Mutating a nanobody against an Aeromonas surface protein

The target is an RT0821/Lpp0805 family surface protein from Aeromonas, possibly a single domain of it: MMRTLIPLLALWLAACANQNQPPLYQEMNEADVRLANQTLQQALQERSKGETLTWSNVENRHFGSITPLRTFRQQSGLYCRDYREDLYIGTRHQTWQDTACRHHSGRWLPLRG

The starting binder is a nanobody, numbered sequentially along its chain: EVQLVESGGGLVQPGGSLRLSCVGSGRFFGLSDVGWYRQAPGQEPEFLARIYYDGVTDYADSVKGRFTISRDLAKSTVYLQMDYLKPEDTAVYYCNAHLGYRGIDAWGQGTQVTVSS

Modelled complex:
């Protein structure tokens, strides 16, 4: 009985090499980023936990969303929120979580991402 | 990605002025919020000023009226004009760029400002 395992190992290695794609946000254009930034500010200012706000770029059909999560105060009294971002480009979708805190200007600034 | 280089620091007498520059590179620098911070030895970093991507500015109370932040998008540069400098303004000055959507948080290497009589 002869066992030939060589062809199956080669196929598995090739499949792993195709998984190394850059993050989707690197494919956003300037208008996408502006829409996403505006949506972030509005969602964190106005939306309750779990209440998703979306943006859509009609020129390239990219879209995304911000969903606020927990809200908390730091010991300094600084008001912060966790949030989920979703980004859709073509058939691809990626999601991220981050935290932003309200600056004394009233704007929400993400912590280090 | 975003990369930042500060310049314009140096030695200045009390009451003098300096203009710091933060030259940015990278695809979305012009859509970043850019801030200036300083850190004296043994102290926590202090926020000074920020210019948001839409051009709105914001200042810490400690420097309001003496420092002015501005930008030149064509040169990918943000400036901090510092007037009426005092010895307590002595620190390393850093610029920072936040790309609000993606949590990009870039820092320069800093430029030394020394105010002494």
């Amino acid at each position: 009985m002869m066992r030939t395992l060589i062809p199956l190992l080669a196929l598995w290695l090739a499949a792993c090499a195709n998984q190394n794609q850059p993050p989707l946000y690197q494919e956003m254009n300037e208008a996408d980023v502006r829409l996403a930034n505006q949506t972030l500010q509005q969602a964190l200012q106005e939306r309750s936990k779990g209440e998703t706000l979306t943006w859509s770029n009609v020129e390239n059909r990219h879209f995304g969303s911000i969903t606020p999560l927990r809200t908390f105060r730091q010991q300094s009294g600084l008001y912060c929120r966790d949030y989920r971002e979703d980004l859709y480009i073509g058939t691809r979708h990626q999601t991220w979580q981050d935290t932003a805190c309200r600056h004394h200007s009233g704007r929400w600034l993400p912590l280090r991402g | 990605e975003v990369q930042l280089v500060e310049s314009g620091g140096g030695l200045v007498q009390p009451g003098g002025s300096l203009r710091l520059s933060c030259v940015g590179s990278g695809r979305f620098f012009g859509l970043s919020d850019v801030g200036w911070y300083r850190q004296a030895p043994g102290q926590e970093p202090e926020f000074l000023a920020r210019i948001y991507y839409d051009g709105v500015t914001d200042y810490a109370d400690s420097v309001k009226g003496r420092f002015t932040i501005s930008r030149d998008l064509a040169k990918s540069t943000v400036y901090l004009q510092m007037d009426y400098l005092k010895p307590e303004d002595t620190a390393v000055y850093y610029c920072n760029a936040h790309l609000g959507y993606r949590g990009i948080d870039a820092w320069g290497q800093g430029t030394q400002v020394t105010v002494s009589s």

All structures and binding effects described here are computed predictions rather than measurements.

Round 1 puts lysine in place of Tyr52, in the binder's CDR2. The starting design cannot be placed reliably on the target, so the tyrosine has no known partners. Predicted affinity worsens. The variant's placement is just as uncertain, which leaves the loss unexplained, and the starting design remains the current lead.

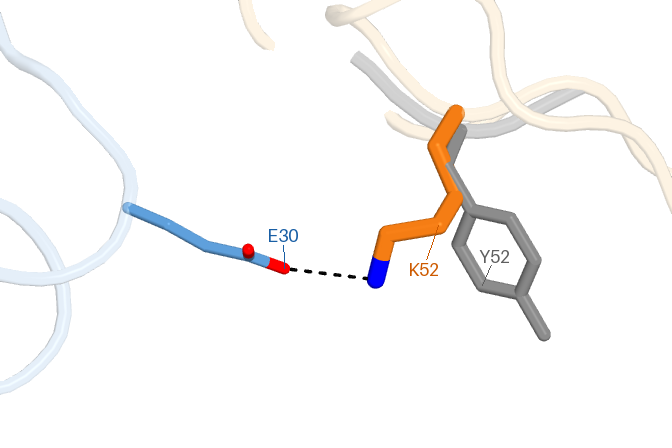
Lysine in place of Tyr52 near target Glu30, with the old binder laid onto the new pose; in close-ups the old side chain is gray, the new one orange and target residues blue. Here and below, any dashes link polar atoms that lie close in one sampled model; a bond that most other predictions lack is treated as absent in the text.

Round 2 tries aspartate in place of Tyr101, in CDR3, where contacts are likewise unknown. The mutation hurts predicted binding and is dropped. Again there is no dependable pose to show why.

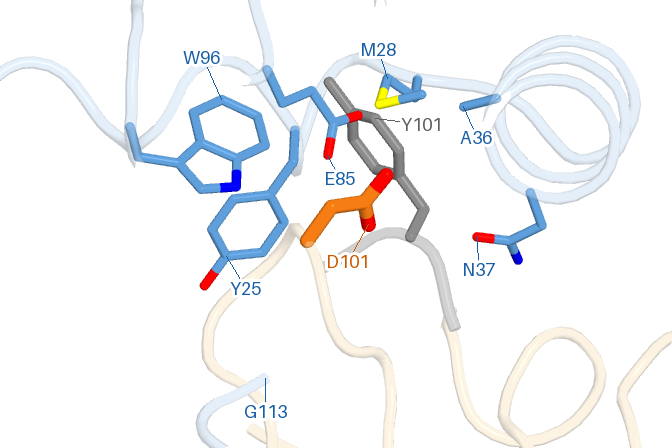
Aspartate in place of Tyr101, with target Met28, Asn37, Glu85 and Trp96.

Round 3 puts methionine in place of the neighboring Arg102, whose partners are also undefined. Carrying it, the binder is predicted to hold the target more strongly than the current lead does. A credible pose now emerges, with Met102 against the target's Tyr25 and Val33. A flexible, nonpolar side chain probably suits this hydrophobic patch better than a charged one. The variant becomes the current lead.

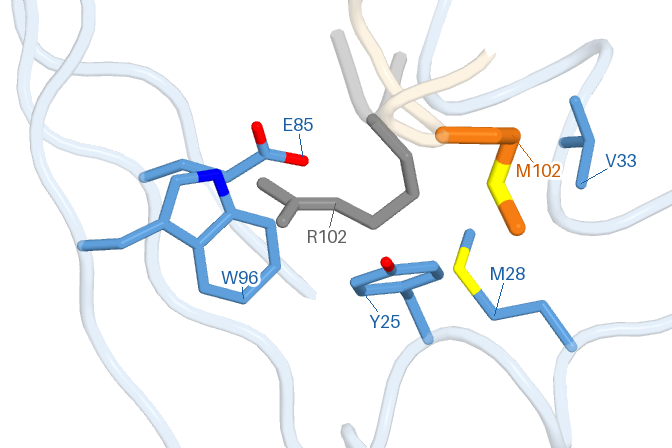
Methionine in place of Arg102, with target Tyr25, Met28 and Val33.

Round 4 combines isoleucine in place of Leu31, tyrosine in place of His98 and lysine in place of Gly100. Leu31, in CDR1, rests on the target's Glu30 and Val33. In CDR3, His98 lies against target Pro110 and hydrogen-bonds to its backbone, while Gly100 only grazes it. Together the mutations appear to leave predicted affinity higher.

Ile31 adds contact with target Arg34, Tyr98 leans on target Arg112, and Lys100 meets Pro110 while forming salt bridges with the target's Glu85 and Asp98. The binder's Asn96 gains a hydrogen bond to Arg112, though its Arg27 loses bonds to the target backbone. Placing a positive charge beside acidic residues is a plausible benefit, but this round cannot apportion the credit. All three mutations are carried forward.

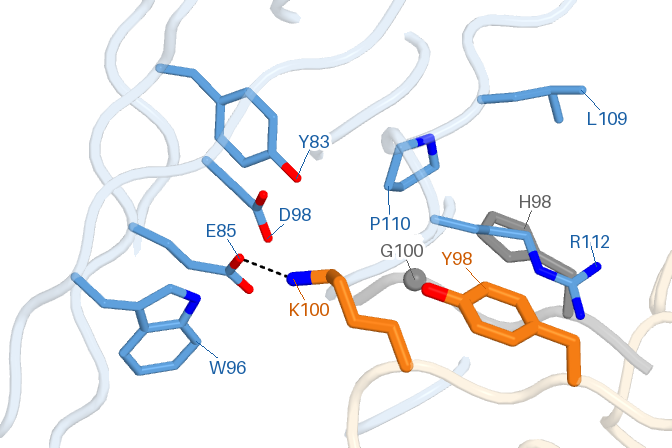
Lysine in place of Gly100 and tyrosine in place of His98, with target Glu85, Asp98, Pro110 and Arg112.

Round 5 tests arginine in place of the binder's Tyr98, which lies against target Arg112. Affinity is predicted to worsen. The new arginine merely brushes the target's Leu111, Arg112 and Gly113, and Arg112 loses its hydrogen bond with binder Asn96 and its salt bridge with binder Asp105. A second arginine may unsettle this network where a neutral ring fits into it. Tyr98 stays.

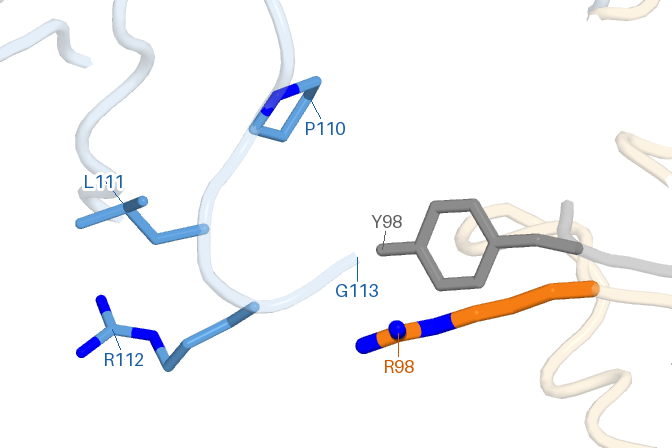
Arginine in place of Tyr98, with target Pro110, Leu111, Arg112 and Gly113.

Round 6 puts isoleucine in place of Val56, a CDR2 residue in glancing contact with target Arg107. This neither helps nor hurts predicted binding appreciably. Isoleucine touches Arg107 just as lightly, so its extra carbon seems to find nothing to fill. The current lead is unchanged.

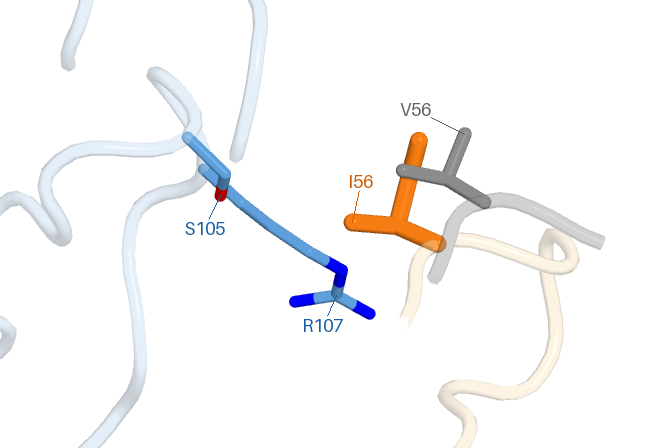
Isoleucine in place of Val56, with target Ser105 and Arg107.

Round 7 brings leucine in place of Phe28, lysine in place of Tyr98 and valine in place of Lys100. Phe28 sits against target Glu30, Tyr98 against Arg112, and Lys100 pairs with the target's Glu85 and Asp98. The variant's modelled interaction roughly matches that of the current lead.

The pose shifts, however. Leu28 skims the target's Glu30 and Val33, Lys98 moves to Leu109, and Val100 settles against Asn37 and Leu40. The binder's Asp58 gains hydrogen bonds to target Ser105. These new contacts may offset the lost salt bridges, a reminder that similar outcomes can hide different interfaces. None of the mutations is kept.

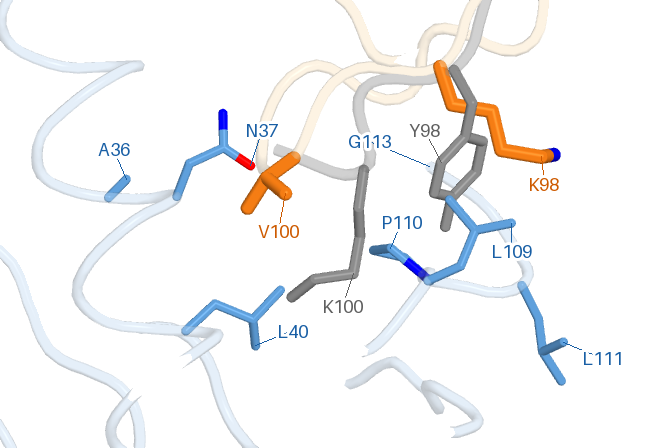
Valine in place of Lys100 and lysine in place of Tyr98, with target Asn37, Leu40 and Leu109, the old binder laid onto the new pose.

Round 8 tries glutamate in place of Tyr53, glycine in place of Tyr101 and phenylalanine in place of Met102. Tyr53, in CDR2, touches target Asn37, and Met102 now touches target Gln26. Tyr101 spans the target's Met28, Val33, Ala36, Asn37 and Glu85, hydrogen-bonding to the last. The set leaves predicted affinity far lower and is discarded. No reliable pose survives. Stripping away the well-connected ring at 101 is one likely cause, but the other mutations may share the blame.

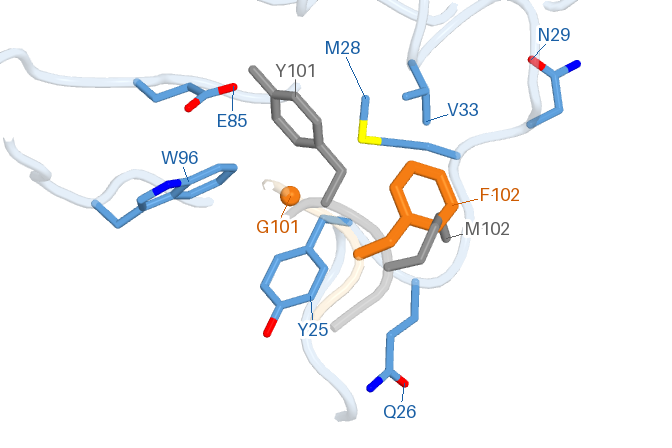
Glycine in place of Tyr101 and phenylalanine in place of Met102, with target Gln26, Met28, Val33 and Glu85, the variant laid onto the earlier pose.

Round 9 introduces valine in place of Ile31, phenylalanine in place of Asn96 and glutamate in place of Tyr101. Ile31 contacts the target's Glu30, Val33 and Arg34, Asn96 bonds to Arg112, and Tyr101 bonds to Glu85. Predicted affinity worsens sharply, and the current lead stands. The variant cannot be placed with confidence. In the earlier pose, Glu101 would face the like-charged Glu85 and Phe96 could not supply asparagine's hydrogen bond, though neither effect is isolated.

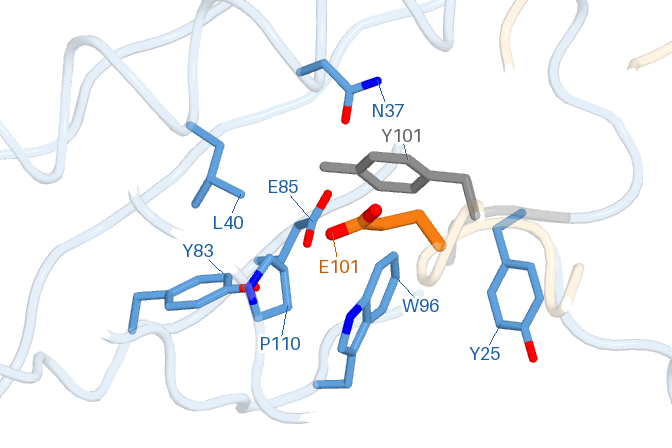
Glutamate in place of Tyr101, with target Asn37, Glu85 and Trp96, the variant laid onto the earlier pose.

Round 10 restores leucine in place of Ile31, which rests on the target's Glu30, Val33 and Arg34. Predicted binding is essentially unaffected. Leucine covers the same residues, so either isomer seems to serve. This suggests that the gain in round 4 comes mainly from the mutations at 98 and 100. The current lead keeps Ile31.

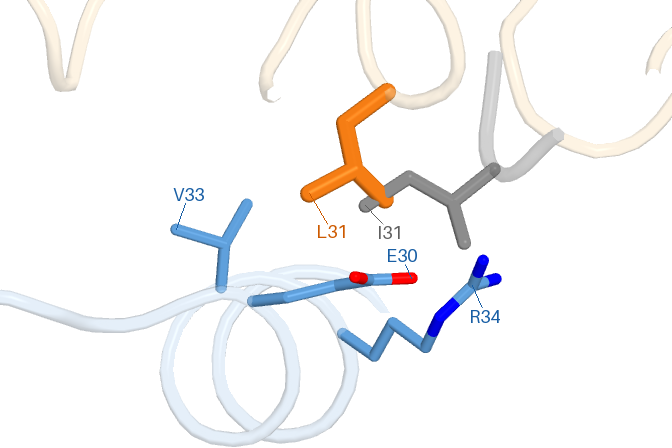
Leucine in place of Ile31, with target Glu30, Val33 and Arg34.

Round 11 combines aspartate in place of Arg27, tyrosine in place of Phe28 and asparagine in place of Tyr98. Arg27 lightly touches the target's Asn29 and Glu30, Phe28 lies on Glu30, and Tyr98 on Arg112. The resulting interaction is predicted to be weaker than that of the current lead, so the set is dropped. Its pose is uncertain, and an added acid near Glu30 or the missing ring at 98 can only be offered as possible causes.

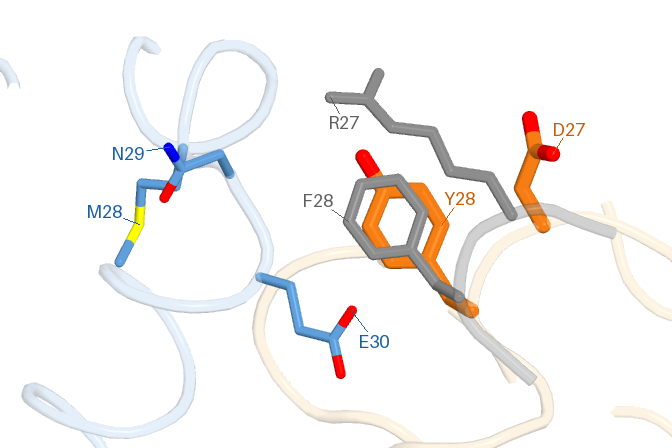
Tyrosine in place of Phe28 and aspartate in place of Arg27, with target Met28, Asn29 and Glu30.

Round 12 tests valine in place of Tyr101, whose ring stretches from the target's Met28 and Val33 past Ala36 and Asn37 to Glu85. This seems to leave predicted affinity lower. Valine retains only Met28 and Val33, and the binder's Lys100 also loses its salt bridge to Glu85. Despite new bonds from the binder to the backbone of target Leu111, a short nonpolar side chain apparently leaves too much of this site unserved. The mutation is not kept.

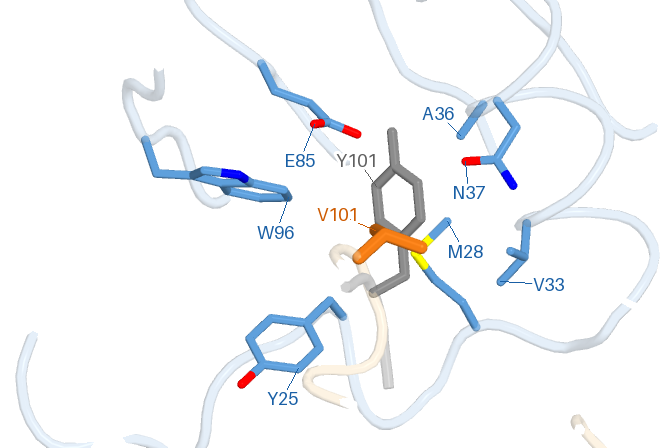
Valine in place of Tyr101, with target Met28, Val33, Ala36, Asn37 and Glu85.

Round 13 tests arginine in place of Tyr101, again giving up the ring and its hydrogen bond to target Glu85. Predicted affinity improves greatly. Arg101 runs along the target's Met28 and Ala36, hydrogen-bonds to Asn37 and the Ala36 backbone, and takes over the Glu85 salt bridge from binder Lys100.

Nearby, the backbone of binder Ile31 bonds to Asn37, binder Phe28 reaches target Val33, and binder Asp33 meets target Leu109. The site seems to reward length, hydrogen-bond donors and positive charge together. Tyrosine offers part of that combination, whereas valine, glycine and the acids offer little of it. This variant becomes the current lead.

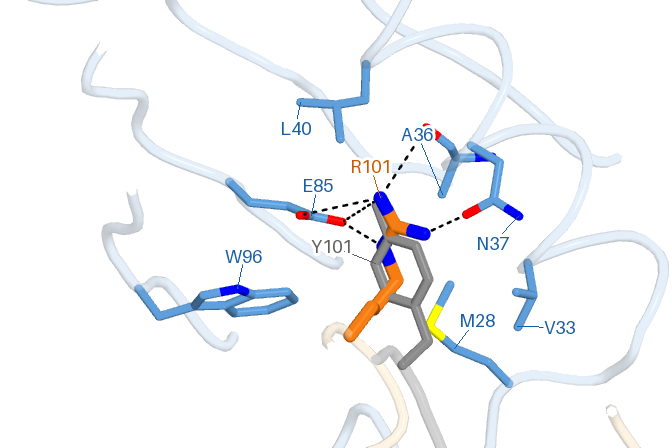
Arginine in place of Tyr101, with target Met28, Ala36, Asn37 and Glu85.

Round 14 puts proline in place of Tyr52, which now lies across the target's Arg107 and Leu109. The mutation badly hurts predicted binding. Proline keeps only Arg107, and the contacts just gained by the binder's Phe28, Ile31 and Asp33 disappear, although Asp33 finds a salt bridge with Arg107. The broad ring probably helps seat the binder, and proline may also strain CDR2. Tyr52 stays.

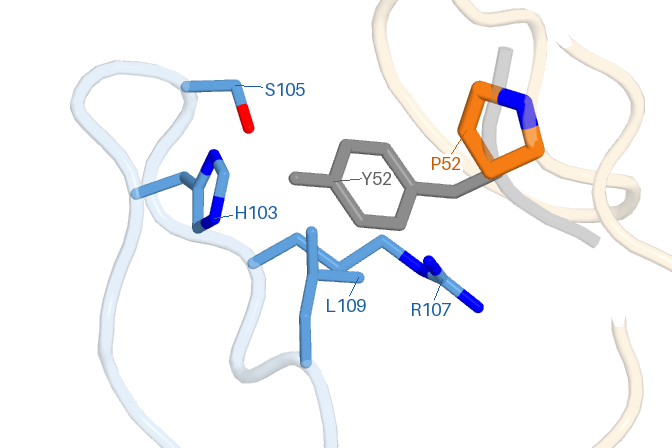
Proline in place of Tyr52, with target His103, Ser105, Arg107 and Leu109.

Round 15 tries proline in place of Phe28, arginine in place of Ile31 and asparagine in place of Asp58. Phe28 contacts the target's Asn29, Glu30 and Val33. Ile31 shares the latter two and bonds to Asn37 through its backbone, while Asp58 hydrogen-bonds to Ser105. With these mutations, the modelled interaction is far weaker than that of the current lead. No trustworthy pose remains. Losing the hydrophobic cover over Val33 could contribute, but the effects cannot be separated, and all three are dropped.

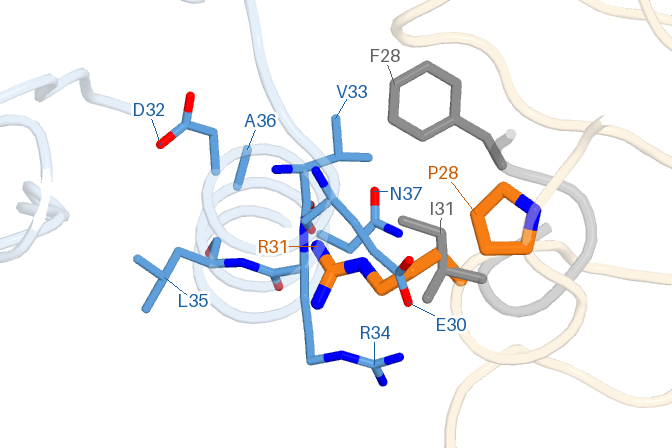
Arginine in place of Ile31 and proline in place of Phe28, with target Glu30, Val33, Arg34 and Asn37, the variant laid onto the earlier pose.

Round 16 brings glutamate in place of Asp33, isoleucine in place of Tyr52 and histidine in place of Lys100. Asp33 and Tyr52 both touch target Leu109, and Tyr52 also touches Arg107. Lys100 forms a salt bridge with target Asp98 and a hydrogen bond to the Leu111 backbone. The combination appears to leave predicted affinity far lower.

Glu33 gains a salt bridge with target Arg112, but Ile52 hardly reaches Arg107, and His100 trades the Asp98 salt bridge for a hydrogen bond. The binder's residues 33, 50 and 52 all let go of Leu109. These losses likely outweigh the new charge pair, and the current lead is retained.

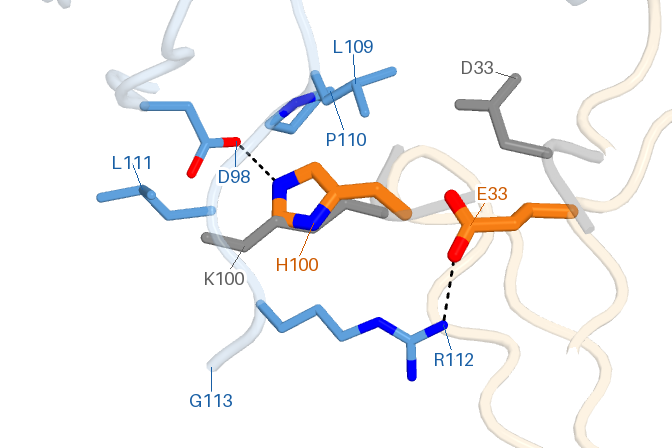
Histidine in place of Lys100 and glutamate in place of Asp33, with target Asp98, Leu109, Leu111 and Arg112.

Round 17 tests glutamate in place of Tyr53 on its own. The tyrosine lies along the target's helix at Asn37, Gln38 and Gln41, hydrogen-bonding to the Gln38 backbone. Predicted affinity falls steeply. Glu53 makes a salt bridge with target Arg34 and a hydrogen bond to Asn37, yet the ring's broad contact is gone, as are the holds of binder Asp33 and Arg50 on target Leu109. A surface salt bridge competes with water and probably cannot repay that loss. The mutation is discarded.

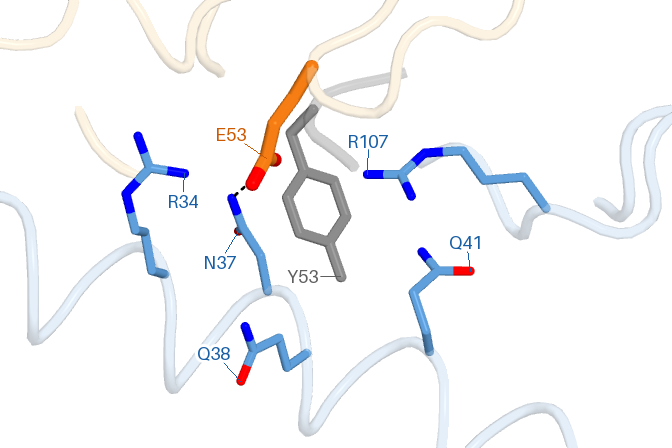
Glutamate in place of Tyr53, with target Arg34, Asn37, Gln38 and Gln41.

Round 18 puts valine in place of Leu99, a CDR3 residue resting on target Val33. Conservative as it is, the mutation greatly hurts predicted binding. The shorter valine scarcely reaches Val33, and the binder also loses the Phe28 contact with that residue, the Ile31 backbone bond to Asn37 and the Asp33 contact with Leu109. Leucine's reach seems to support the fit of CDR1 as well as its own, so Leu99 stays.

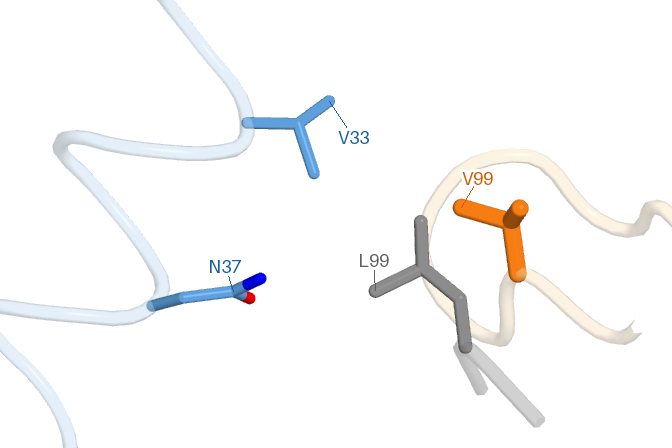
Valine in place of Leu99, with target Val33 and Asn37.

The best design overall is the one from round 13. It differs from the start by Ile31, Tyr98, Lys100, Arg101 and Met102, has a confidently modelled interface, and is predicted to bind far better. Its sequence is: EVQLVESGGGLVQPGGSLRLSCVGSGRFFGISDVGWYRQAPGQEPEFLARIYYDGVTDYADSVKGRFTISRDLAKSTVYLQMDYLKPEDTAVYYCNAYLKRMGIDAWGQGTQVTVSS

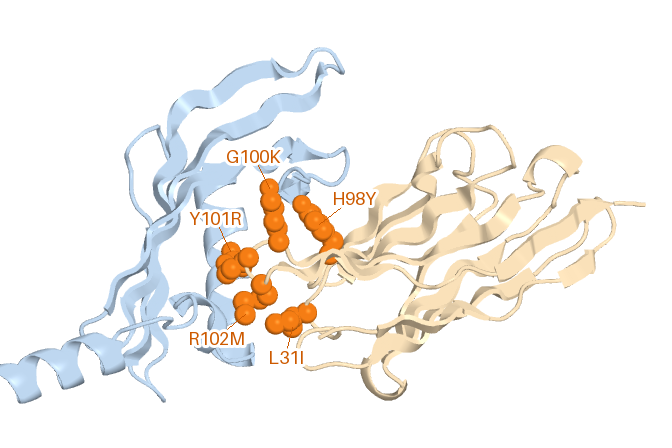
The whole final complex, with the target pale blue, the binder pale orange and the side chains that differ from the start as orange spheres.

Against this target, the predictions favor a CDR3 that combines positive charge with hydrophobic reach. Binder position 101 does best with arginine, which links the target's Glu85 to Ala36 and Asn37, and lysine at 100 complements target Asp98. Leucine at 99 and methionine at 102 cover target Val33, joined by Phe28 and either isoleucine or leucine at 31. Tyrosine at 98 lies along the target's Leu109 to Arg112 and bonds to the backbone there, while binder Asn96 and Asp105 hold Arg112.

In CDR2, the predictions favor keeping both aromatic rings, with Tyr52 over the target's Arg107 and Leu109 and Tyr53 along the helix from Asn37 to Gln41. Binder Asp54 and Asp58 add polar links to target Arg107 and Ser105, and position 56 accepts valine or isoleucine. The changes to avoid are short or acidic side chains at 101, arginine at 98 or 102, a shorter side chain at 99, and giving up either CDR2 ring, even in exchange for a new salt bridge.